Mutations in an antibody Fv designed against a DUF2442 domain-containing protein

Target, a DUF2442 domain-containing protein (possibly a single domain of it) from unclassified Candidatus Hydrogenedentes: MIRIVEAKAHDDYTVSLVFEDGVQGVVDLSHLKDKGLFHAWSDKTFFLSLQLGGDGALRWGEDIEICPDALYLRVTGKTPEDLFSIPIPETTHA

Starting antibody Fv: VH: EVQLLESGGGLVQPGGSLRLSCAASGFYLFLGKVMWVRQAPGKGLEWVSGIKGSSRPPVYADSVKGRFTISRDNSKNTLYLQMNSLRAEDTAVYYCAYTDPYSVDSDISGIWGQGTMVTVSS VL: DIQMTQSPSTLSASVGDRVTITCRASQSVRSSLAWYQQKPGKAPKLLIYKASYLESGVPSRFSGSGSGTEFTLTISSLQPDDFATYYCQQDRYGSTFGQGTKVEIK

Structure prediction before any mutation:
Amino acid sequence: MIRIVEAKAHDDYTVSLVFEDGVQGVVDLSHLKDKGLFHAWSDKTFFLSLQLGGDGALRWGEDIEICPDALYLRVTGKTPEDLFSIPIPETTHA
Amino acid sequence: EVQLLESGGGLVQPGGSLRLSCAASGFYLFLGKVMWVRQAPGKGLEWVSGIKGSSRPPVYADSVKGRFTISRDNSKNTLYLQMNSLRAEDTAVYYCAYTDPYSVDSDISGIWGQGTMVTVSS
Amino acid sequence: DIQMTQSPSTLSASVGDRVTITCRASQSVRSSLAWYQQKPGKAPKLLIYKASYLESGVPSRFSGSGSGTEFTLTISSLQPDDFATYYCQQDRYGSTFGQGTKVEIK
Repeated sequence: MIRIVEAKAHDDYTVSLVFEDGVQGVVDLSHLKDKGLFHAWSDKTFFLSLQLGGDGALRWGEDIEICPDALYLRVTGKTPEDLFSIPIPETTHA
Repeated sequence: EVQLLESGGGLVQPGGSLRLSCAASGFYLFLGKVMWVRQAPGKGLEWVSGIKGSSRPPVYADSVKGRFTISRDNSKNTLYLQMNSLRAEDTAVYYCAYTDPYSVDSDISGIWGQGTMVTVSS
Repeated sequence: DIQMTQSPSTLSASVGDRVTITCRASQSVRSSLAWYQQKPGKAPKLLIYKASYLESGVPSRFSGSGSGTEFTLTISSLQPDDFATYYCQQDRYGSTFGQGTKVEIK
């Protein structure tokens, strides 16, 4: 598993990330603020209160958590196949 | 076109072992929370075990601690339940389930398999 | 393990009735509670997550409320498709399902 070792939230709904392998980048999370429990990010002070959990996940309060692997894919542009050497899921019908 | 497919159930004697598998298609298991839930014939749902995040340790119901082991193989996109020291009260349909309310790619929520039957009888 | 107690255990109702099911936790689970519907021979179906958020594709007649130790699932106008068994689940401390509430035709 690839862990986040540093994280900073910014008031434009972006987050600067450093991963344990040295990969760095910025992800834009603004598209989530209208979805379900992420609606809490409408309070920017709450969004800026981002904490890095001991398990390397991003956390806001007690209820909001984002998986580091998903963020690593966003930062690097890699696919899950590249990251875990797993087959591309079949999406054979639309 | 997302689905979970359980397999590995069957008839086993008390004290025996089984390994259940849950294969995911159309999405990636590591993007969310996974669990095993069982249901004895004619009874309610009982949570067995789960993995709540990619870096968080597995958790277990008290009734199965020390006997069951949940694991996830991301390279095979498959969840497992190793069941040892089986007892008659472990007889149930075993479901795997997935939830990703915290995933960045969160168009997928609340997916359950169809279940696999485990019968523990003498 | 946290105890989850649902009431009533069985409920008789007619089409069009407002149905209320409650779930009580032995200690606070904050908002970490889900509601499921299950029909005989089928896997459970998620209705409500985080106490009050409606799962995609679930009819708006379903709603959830509560936090801490007391939670409610409401069906505003019962439909024929809603006769089923309903379960709450906490997932703050391991996880625990309630014992279920069977909603039957009166």

Residues are numbered sequentially along each chain, not by an antibody convention. On the target, the site includes a short strand from Asp63 to Ile66 and nonpolar helical residues, among them Leu32, Leu37, Ala70, Leu73, Pro80 and Phe84. In the starting design, CDR-H1 lies against Pro80 and Phe84, CDR-H3 meets the strand, and CDR-L2 covers Leu37. All structures and rankings here come from computational prediction, and none is a laboratory measurement. Each candidate is made from, and compared with, the parent sequence, meaning the best design at that point.

The first candidate carries heavy-chain V104I in CDR-H3, where valine rests against target Ile66 and Ala70. It ranks higher and becomes the parent sequence. Ile104 keeps both contacts, reaches target Leu32, and forms backbone hydrogen bonds with His31 and Arg74. The extra carbon probably fills this nonpolar patch more fully while preserving valine's branched shape.

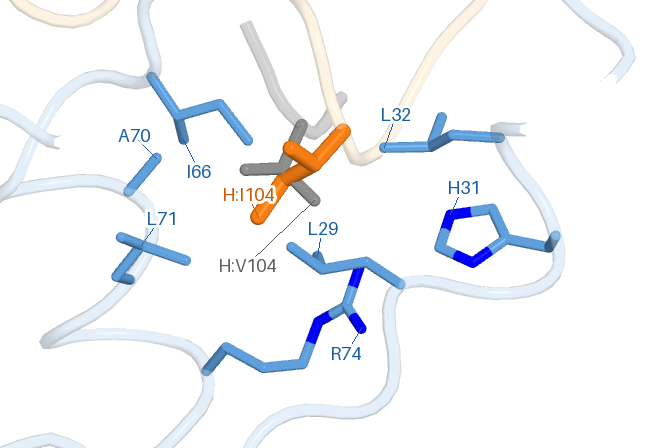
Heavy-chain V104I, with the old side chain in gray, the new one in orange, and target residues including Leu32, Ile66 and Ala70 in blue. These views use one predicted model apiece and draw its polar contacts as dashes; some don't hold up in repeat predictions, and the text doesn't count them.

Heavy-chain V34T alters a CDR-H1 valine that has no persistent contact with the target. The ranking is essentially unchanged, and the parent sequence is kept. Threonine, similar in shape but more polar, does not engage the target either.

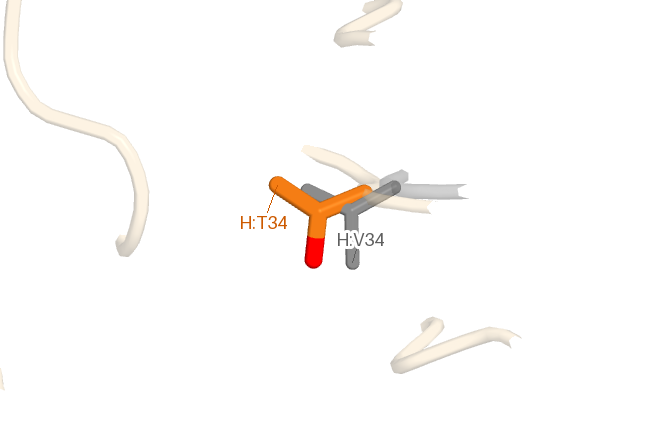
Heavy-chain V34T, with no target residue near enough to show.

Light-chain Y53K replaces the CDR-L2 tyrosine that lies over target Gly36 and Leu37. This candidate ranks far lower, and the antibody can no longer be placed reliably on the target. A plausible reason is that a flat ring covers the glycine and leucine in a way that a flexible, charged side chain cannot.

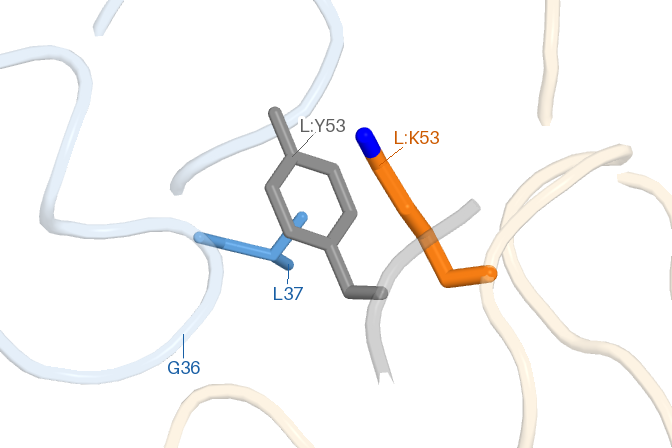
Light-chain Y53K beside target Gly36 and Leu37.

Heavy-chain Y102N/light-chain Y53R changes that same tyrosine along with one in CDR-H3, which touches target Leu37, Ile64 and Glu65 and hydrogen-bonds to the Asp63 backbone. The pair ranks lower. Heavy-chain Asn102 stays on the strand, bonding to the Glu65 backbone, but leaves target Leu37, which heavy-chain Pro101 now touches. Light-chain Arg53 only grazes target Gly36 and Leu37. Loss of aromatic cover around Leu37 may be the cost, though it cannot be assigned to either mutation alone.

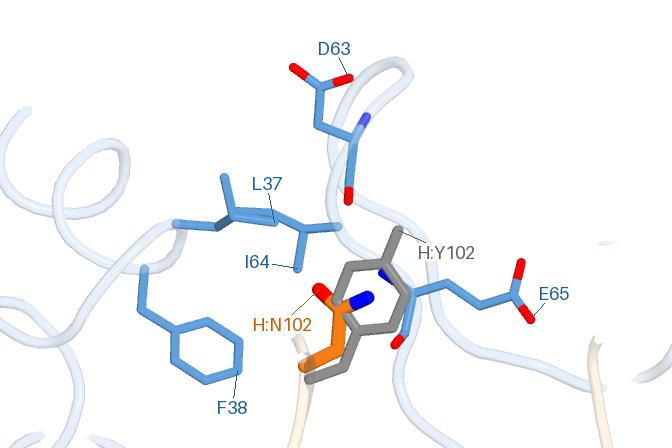
Heavy-chain Y102N with target Leu37, Phe38 and Asp63 to Glu65.

In light-chain S31G, the serine being removed only brushes target Asp63. The candidate ranks about level with the parent sequence and is not carried forward. Glycine makes no lasting contact, and a salt bridge from heavy-chain Asp107 to target Lys35 disappears, apparently at little cost.

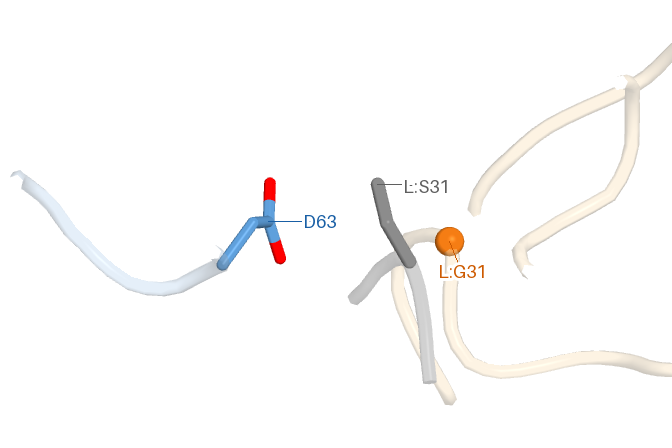
Light-chain S31G near target Asp63.

Heavy-chain I104V/light-chain V29I shortens the isoleucine lying against target Leu32, Ile66 and Ala70 and enlarges a CDR-L1 valine outside the interface. A lower ranking results. Heavy-chain Val104 touches target Ile66 and Leu71 but loses Leu32, Ala70 and the hydrogen bond to Arg74, while light-chain Ile29 stays out of contact. The reversion is the likely cause, since isoleucine outranks valine when that is the only difference.

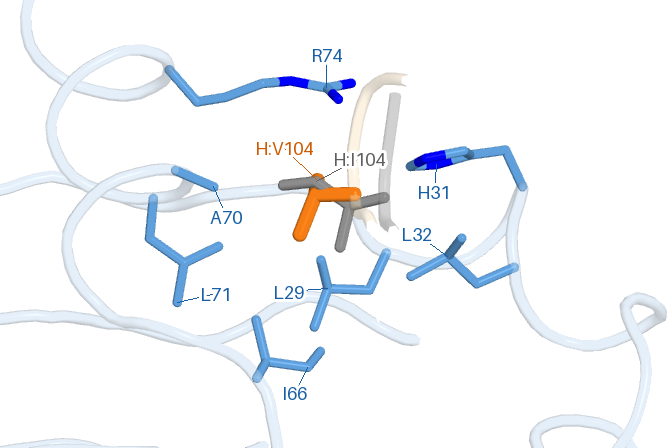
Heavy-chain I104V among target Leu32, Ile66, Ala70 and Leu71.

Heavy-chain Y28K affects a CDR-H1 tyrosine that sits on target Pro80 and hydrogen-bonds to Glu81. It ranks much lower, with no dependable model of the complex. Although lysine could in principle pair with the glutamate, aromatic rings stack well on proline, and that fit seems to matter more than complementary charge.

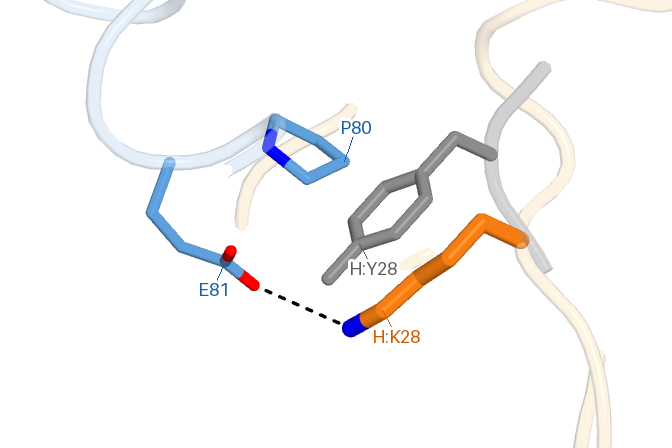
Heavy-chain Y28K next to target Pro80 and Glu81.

The next candidate is heavy-chain I104P/light-chain Y49I. The isoleucine supplies nonpolar contacts and backbone hydrogen bonds to target His31 and Arg74, and the framework tyrosine leans on target Leu37. Together the mutations rank far lower, and the binding arrangement becomes uncertain. Proline lacks an amide hydrogen and restricts the backbone, so it may disrupt the loop, but the loss of another ring beside Leu37 could also be responsible.

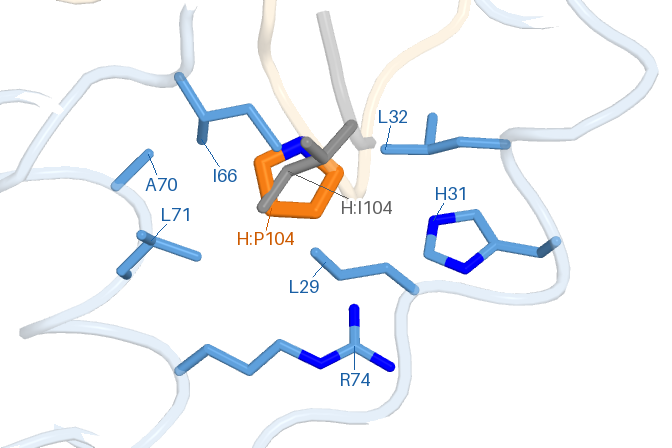
Heavy-chain I104P with target His31, Leu32, Ile66 and Arg74.

Heavy-chain S54N/I104L changes a CDR-H2 serine touching target Met1 and swaps the isoleucine on Leu32, Ile66 and Ala70 for its isomer. The ranking hardly moves, so the parent sequence stands. Asn54 adds a hydrogen bond to target Asp69, while Leu104 trades target Leu32 for Leu71 and loses the bond to Arg74. Leucine may be an adequate substitute, or a gain at one position may offset a loss at the other.

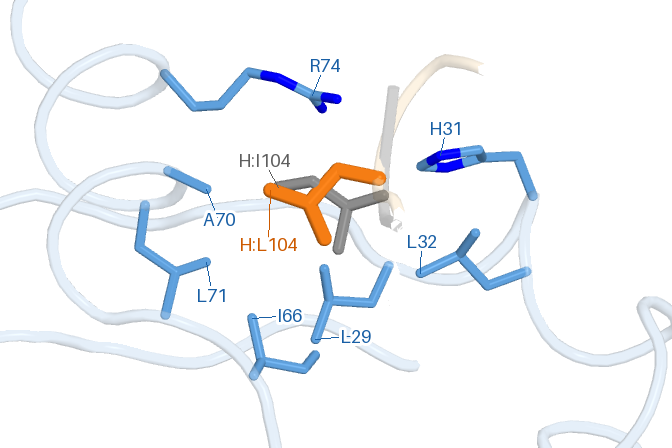
Heavy-chain I104L among target Leu32, Ile66, Ala70 and Leu71.

Heavy-chain S109K puts a positive charge in place of a CDR-H3 serine with no regular target contact. It ranks higher and is adopted as the parent sequence. Lys109 also stays off the target. Elsewhere, heavy-chain Leu31 gains contact with target Asp69, and heavy-chain Arg56 loses its salt bridge to Glu65. These shifts do not clearly explain the gain; an effect on loop shape or a longer-range attraction to the acidic target is possible.

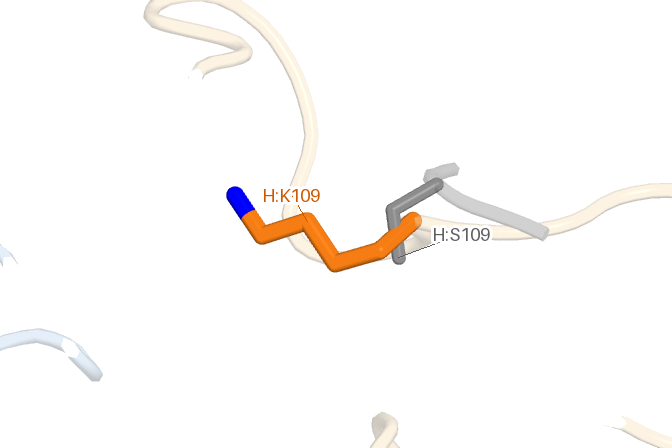
Heavy-chain S109K, with no target residue within drawing distance.

Heavy-chain V34T/S106I pairs the earlier threonine mutation with a change in CDR-H3, and neither original residue holds a contact with the target. This candidate ranks higher, and both mutations pass into the parent sequence. The new residues make no direct contact either, but heavy-chain Tyr28 and Phe30 now reach target Leu73, and heavy-chain Asp107 lies against Lys35. A contact with target Met1 and a salt bridge to Glu62 are lost. The benefit seems indirect. The earlier neutrality of V34T points toward S106I, although that mutation is not tested alone.

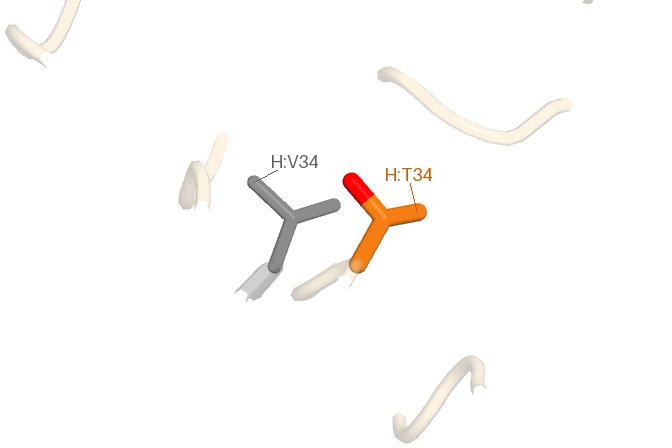
Heavy-chain V34T, with no target residue close enough to appear.

Heavy-chain I104V/light-chain Y53W trims the isoleucine, now touching target Leu32, Ile66, Ala70, Leu71 and Arg74, and enlarges the ring on target Leu37. The combination ranks lower. Light-chain Trp53 covers target Gly36 and Leu37, whereas heavy-chain Val104 still forms backbone hydrogen bonds but fits against only Leu32 and Ile66. The smaller valine probably accounts for the decline, leaving the merit of tryptophan unresolved.

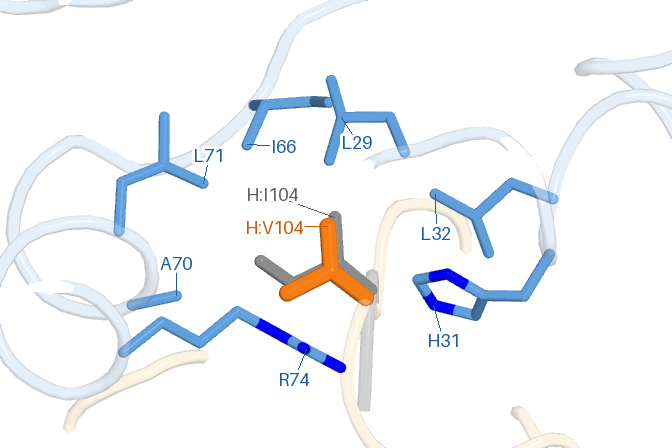
Heavy-chain I104V with target Leu32, Ile66, Ala70, Leu71 and Arg74.

Heavy-chain K109S restores serine in place of the lysine, which has no stable partner on the target. The reversion ranks lower. Ser109 makes no contact, but heavy-chain Asp107 loses its salt bridge to target Lys35, which instead bonds to the backbone of heavy-chain Ser103 and Ile106. Lysine thus outranks serine in two backgrounds, perhaps by influencing how CDR-H3 is arranged. The lost bridge is a doubtful explanation by itself, because it also disappears without penalty in light-chain S31G.

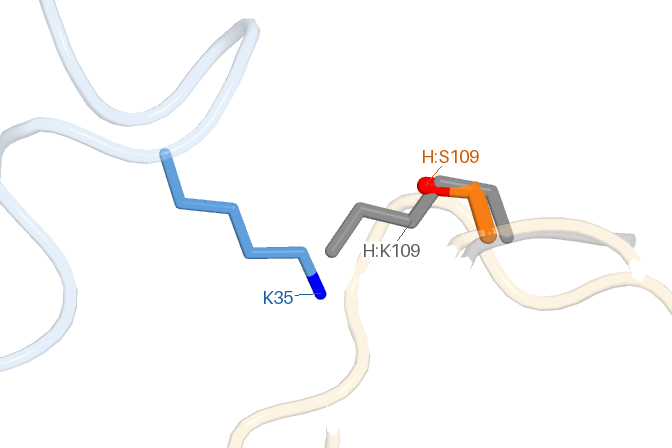
Heavy-chain K109S with target Lys35.

Heavy-chain F30Y/I104V adds a hydroxyl to the CDR-H1 ring seated among target Asp69, Leu73, Pro80 and Phe84, and again shortens the isoleucine on the Ile66 patch. It ranks below the parent sequence. Tyr30 keeps the same partners, while Val104 gives up its close fit against target Ala70, Leu71 and Arg74. This matches the other valine-bearing candidates, so there is no separate evidence against tyrosine.

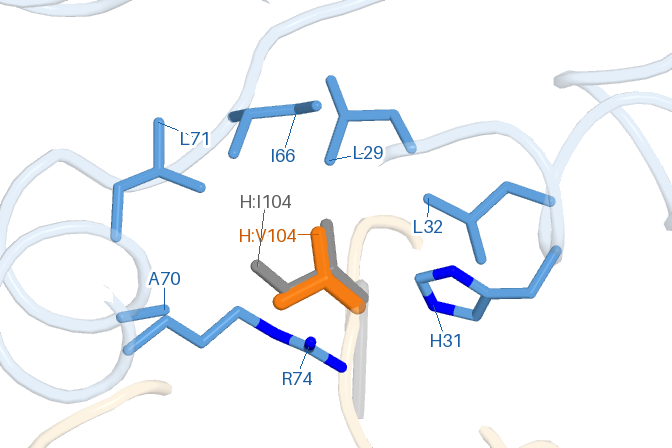
Heavy-chain I104V facing target Leu32, Ile66, Ala70 and Arg74.

In heavy-chain Y102L/D105E, the original tyrosine spans target Leu37, Ile64 and Glu65, and the aspartate forms a salt bridge with Arg74. The candidate ranks lower. Leu102 retains the tyrosine's partners and adds target Phe38, and Glu105 preserves the bridge, although heavy-chain Ile104 no longer presses against Arg74. The contacts offer little explanation. A flat ring may suit the strand better, or the longer acid may displace its neighbor.

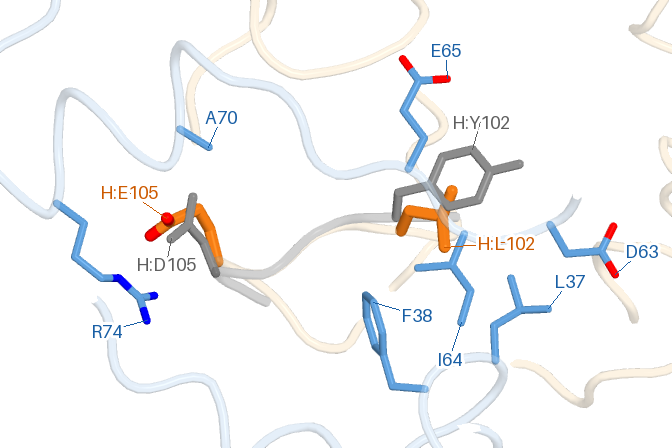
Heavy-chain Y102L/D105E with target Leu37, Phe38, Ile64, Glu65 and Arg74.

Heavy-chain F30G removes the side chain that contacts target Asp69, Leu73, Pro80 and Phe84. The result ranks far lower. Glycine maintains none of these contacts, heavy-chain Tyr28 leaves target Leu73, and heavy-chain Ser54 loses a hydrogen bond to Asp69. The ring appears both to bury nonpolar surface and to position nearby residues, and glycine may also loosen the loop.

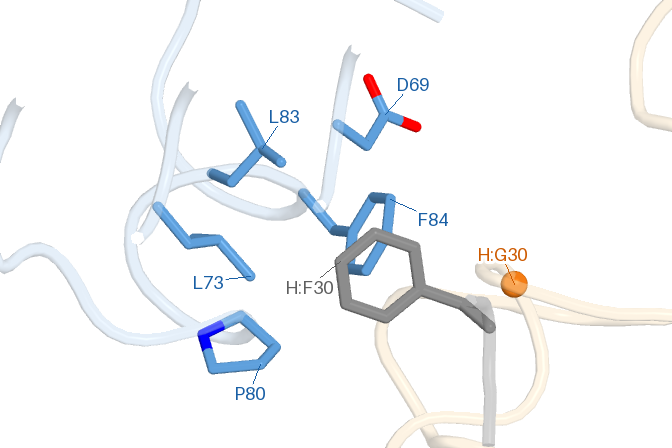
Heavy-chain F30G among target Asp69, Leu73, Pro80, Leu83 and Phe84.

Light-chain K50R replaces a CDR-L2 lysine in marginal contact with target Leu37 and Asp63. It ranks about the same and is not retained. Arg50 forms a salt bridge with target Asp63, and another appears between heavy-chain Lys52 and target Glu65. Such pairs may add little to predicted affinity because their charges already interact well with water.

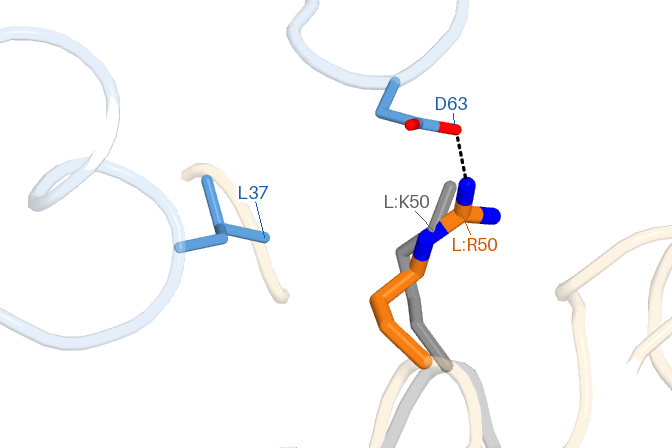
Light-chain K50R beside target Leu37 and Asp63.

Heavy-chain K109P substitutes proline for the CDR-H3 lysine that does not itself engage the target. This candidate ranks much lower and yields no trustworthy placement of the antibody. Since serine also removes the charge at a smaller cost, the additional penalty probably reflects proline's constraint on the loop backbone.

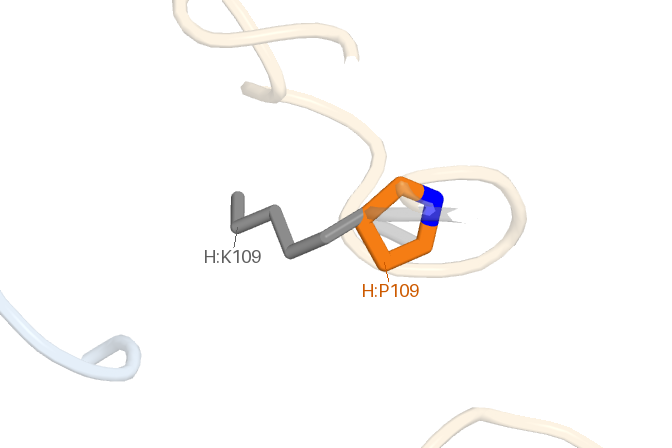
Heavy-chain K109P, with no target residue in range.

The best design overall carries heavy-chain V34T/V104I/S106I/S109K with an unchanged light chain. It ranks far higher than the starting design, and its interface is predicted with moderate confidence.

Its sequence is: VH: EVQLLESGGGLVQPGGSLRLSCAASGFYLFLGKTMWVRQAPGKGLEWVSGIKGSSRPPVYADSVKGRFTISRDNSKNTLYLQMNSLRAEDTAVYYCAYTDPYSIDIDIKGIWGQGTMVTVSS VL: DIQMTQSPSTLSASVGDRVTITCRASQSVRSSLAWYQQKPGKAPKLLIYKASYLESGVPSRFSGSGSGTEFTLTISSLQPDDFATYYCQQDRYGSTFGQGTKVEIK

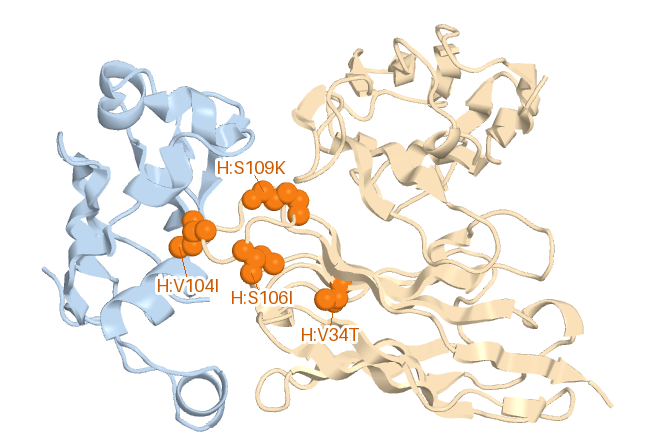
The whole final complex, with the target in pale blue, the antibody in pale orange, and side chains that differ from the start as orange spheres.

Against this target, the predictions favor a binder that covers three largely nonpolar areas. The surface formed by target Leu73, Pro80 and Phe84 takes aromatic rings at heavy-chain positions 28 and 30. The patch around target Leu32, Ile66 and Ala70 takes an aliphatic side chain larger than valine at heavy-chain position 104, with isoleucine best supported and leucine a possibility. Target Leu37 and the nearby strand appear to prefer rings, supplied by heavy-chain Tyr102 and light-chain Tyr49 and Tyr53, although only Tyr53 is tested alone. Around these areas, heavy-chain Ser54, Asp105 and Asp107 make polar contacts with target Asp69, Arg74 and Lys35, respectively, but additional salt bridges bring no evident gain.

The predictions also favor residues that do not touch the target: heavy-chain Lys109, and Ile106 together with Thr34. They disfavor exchanging interface rings for charged or very small residues, shortening heavy-chain Ile104 to valine, and introducing proline into CDR-H3 at position 109 and possibly 104.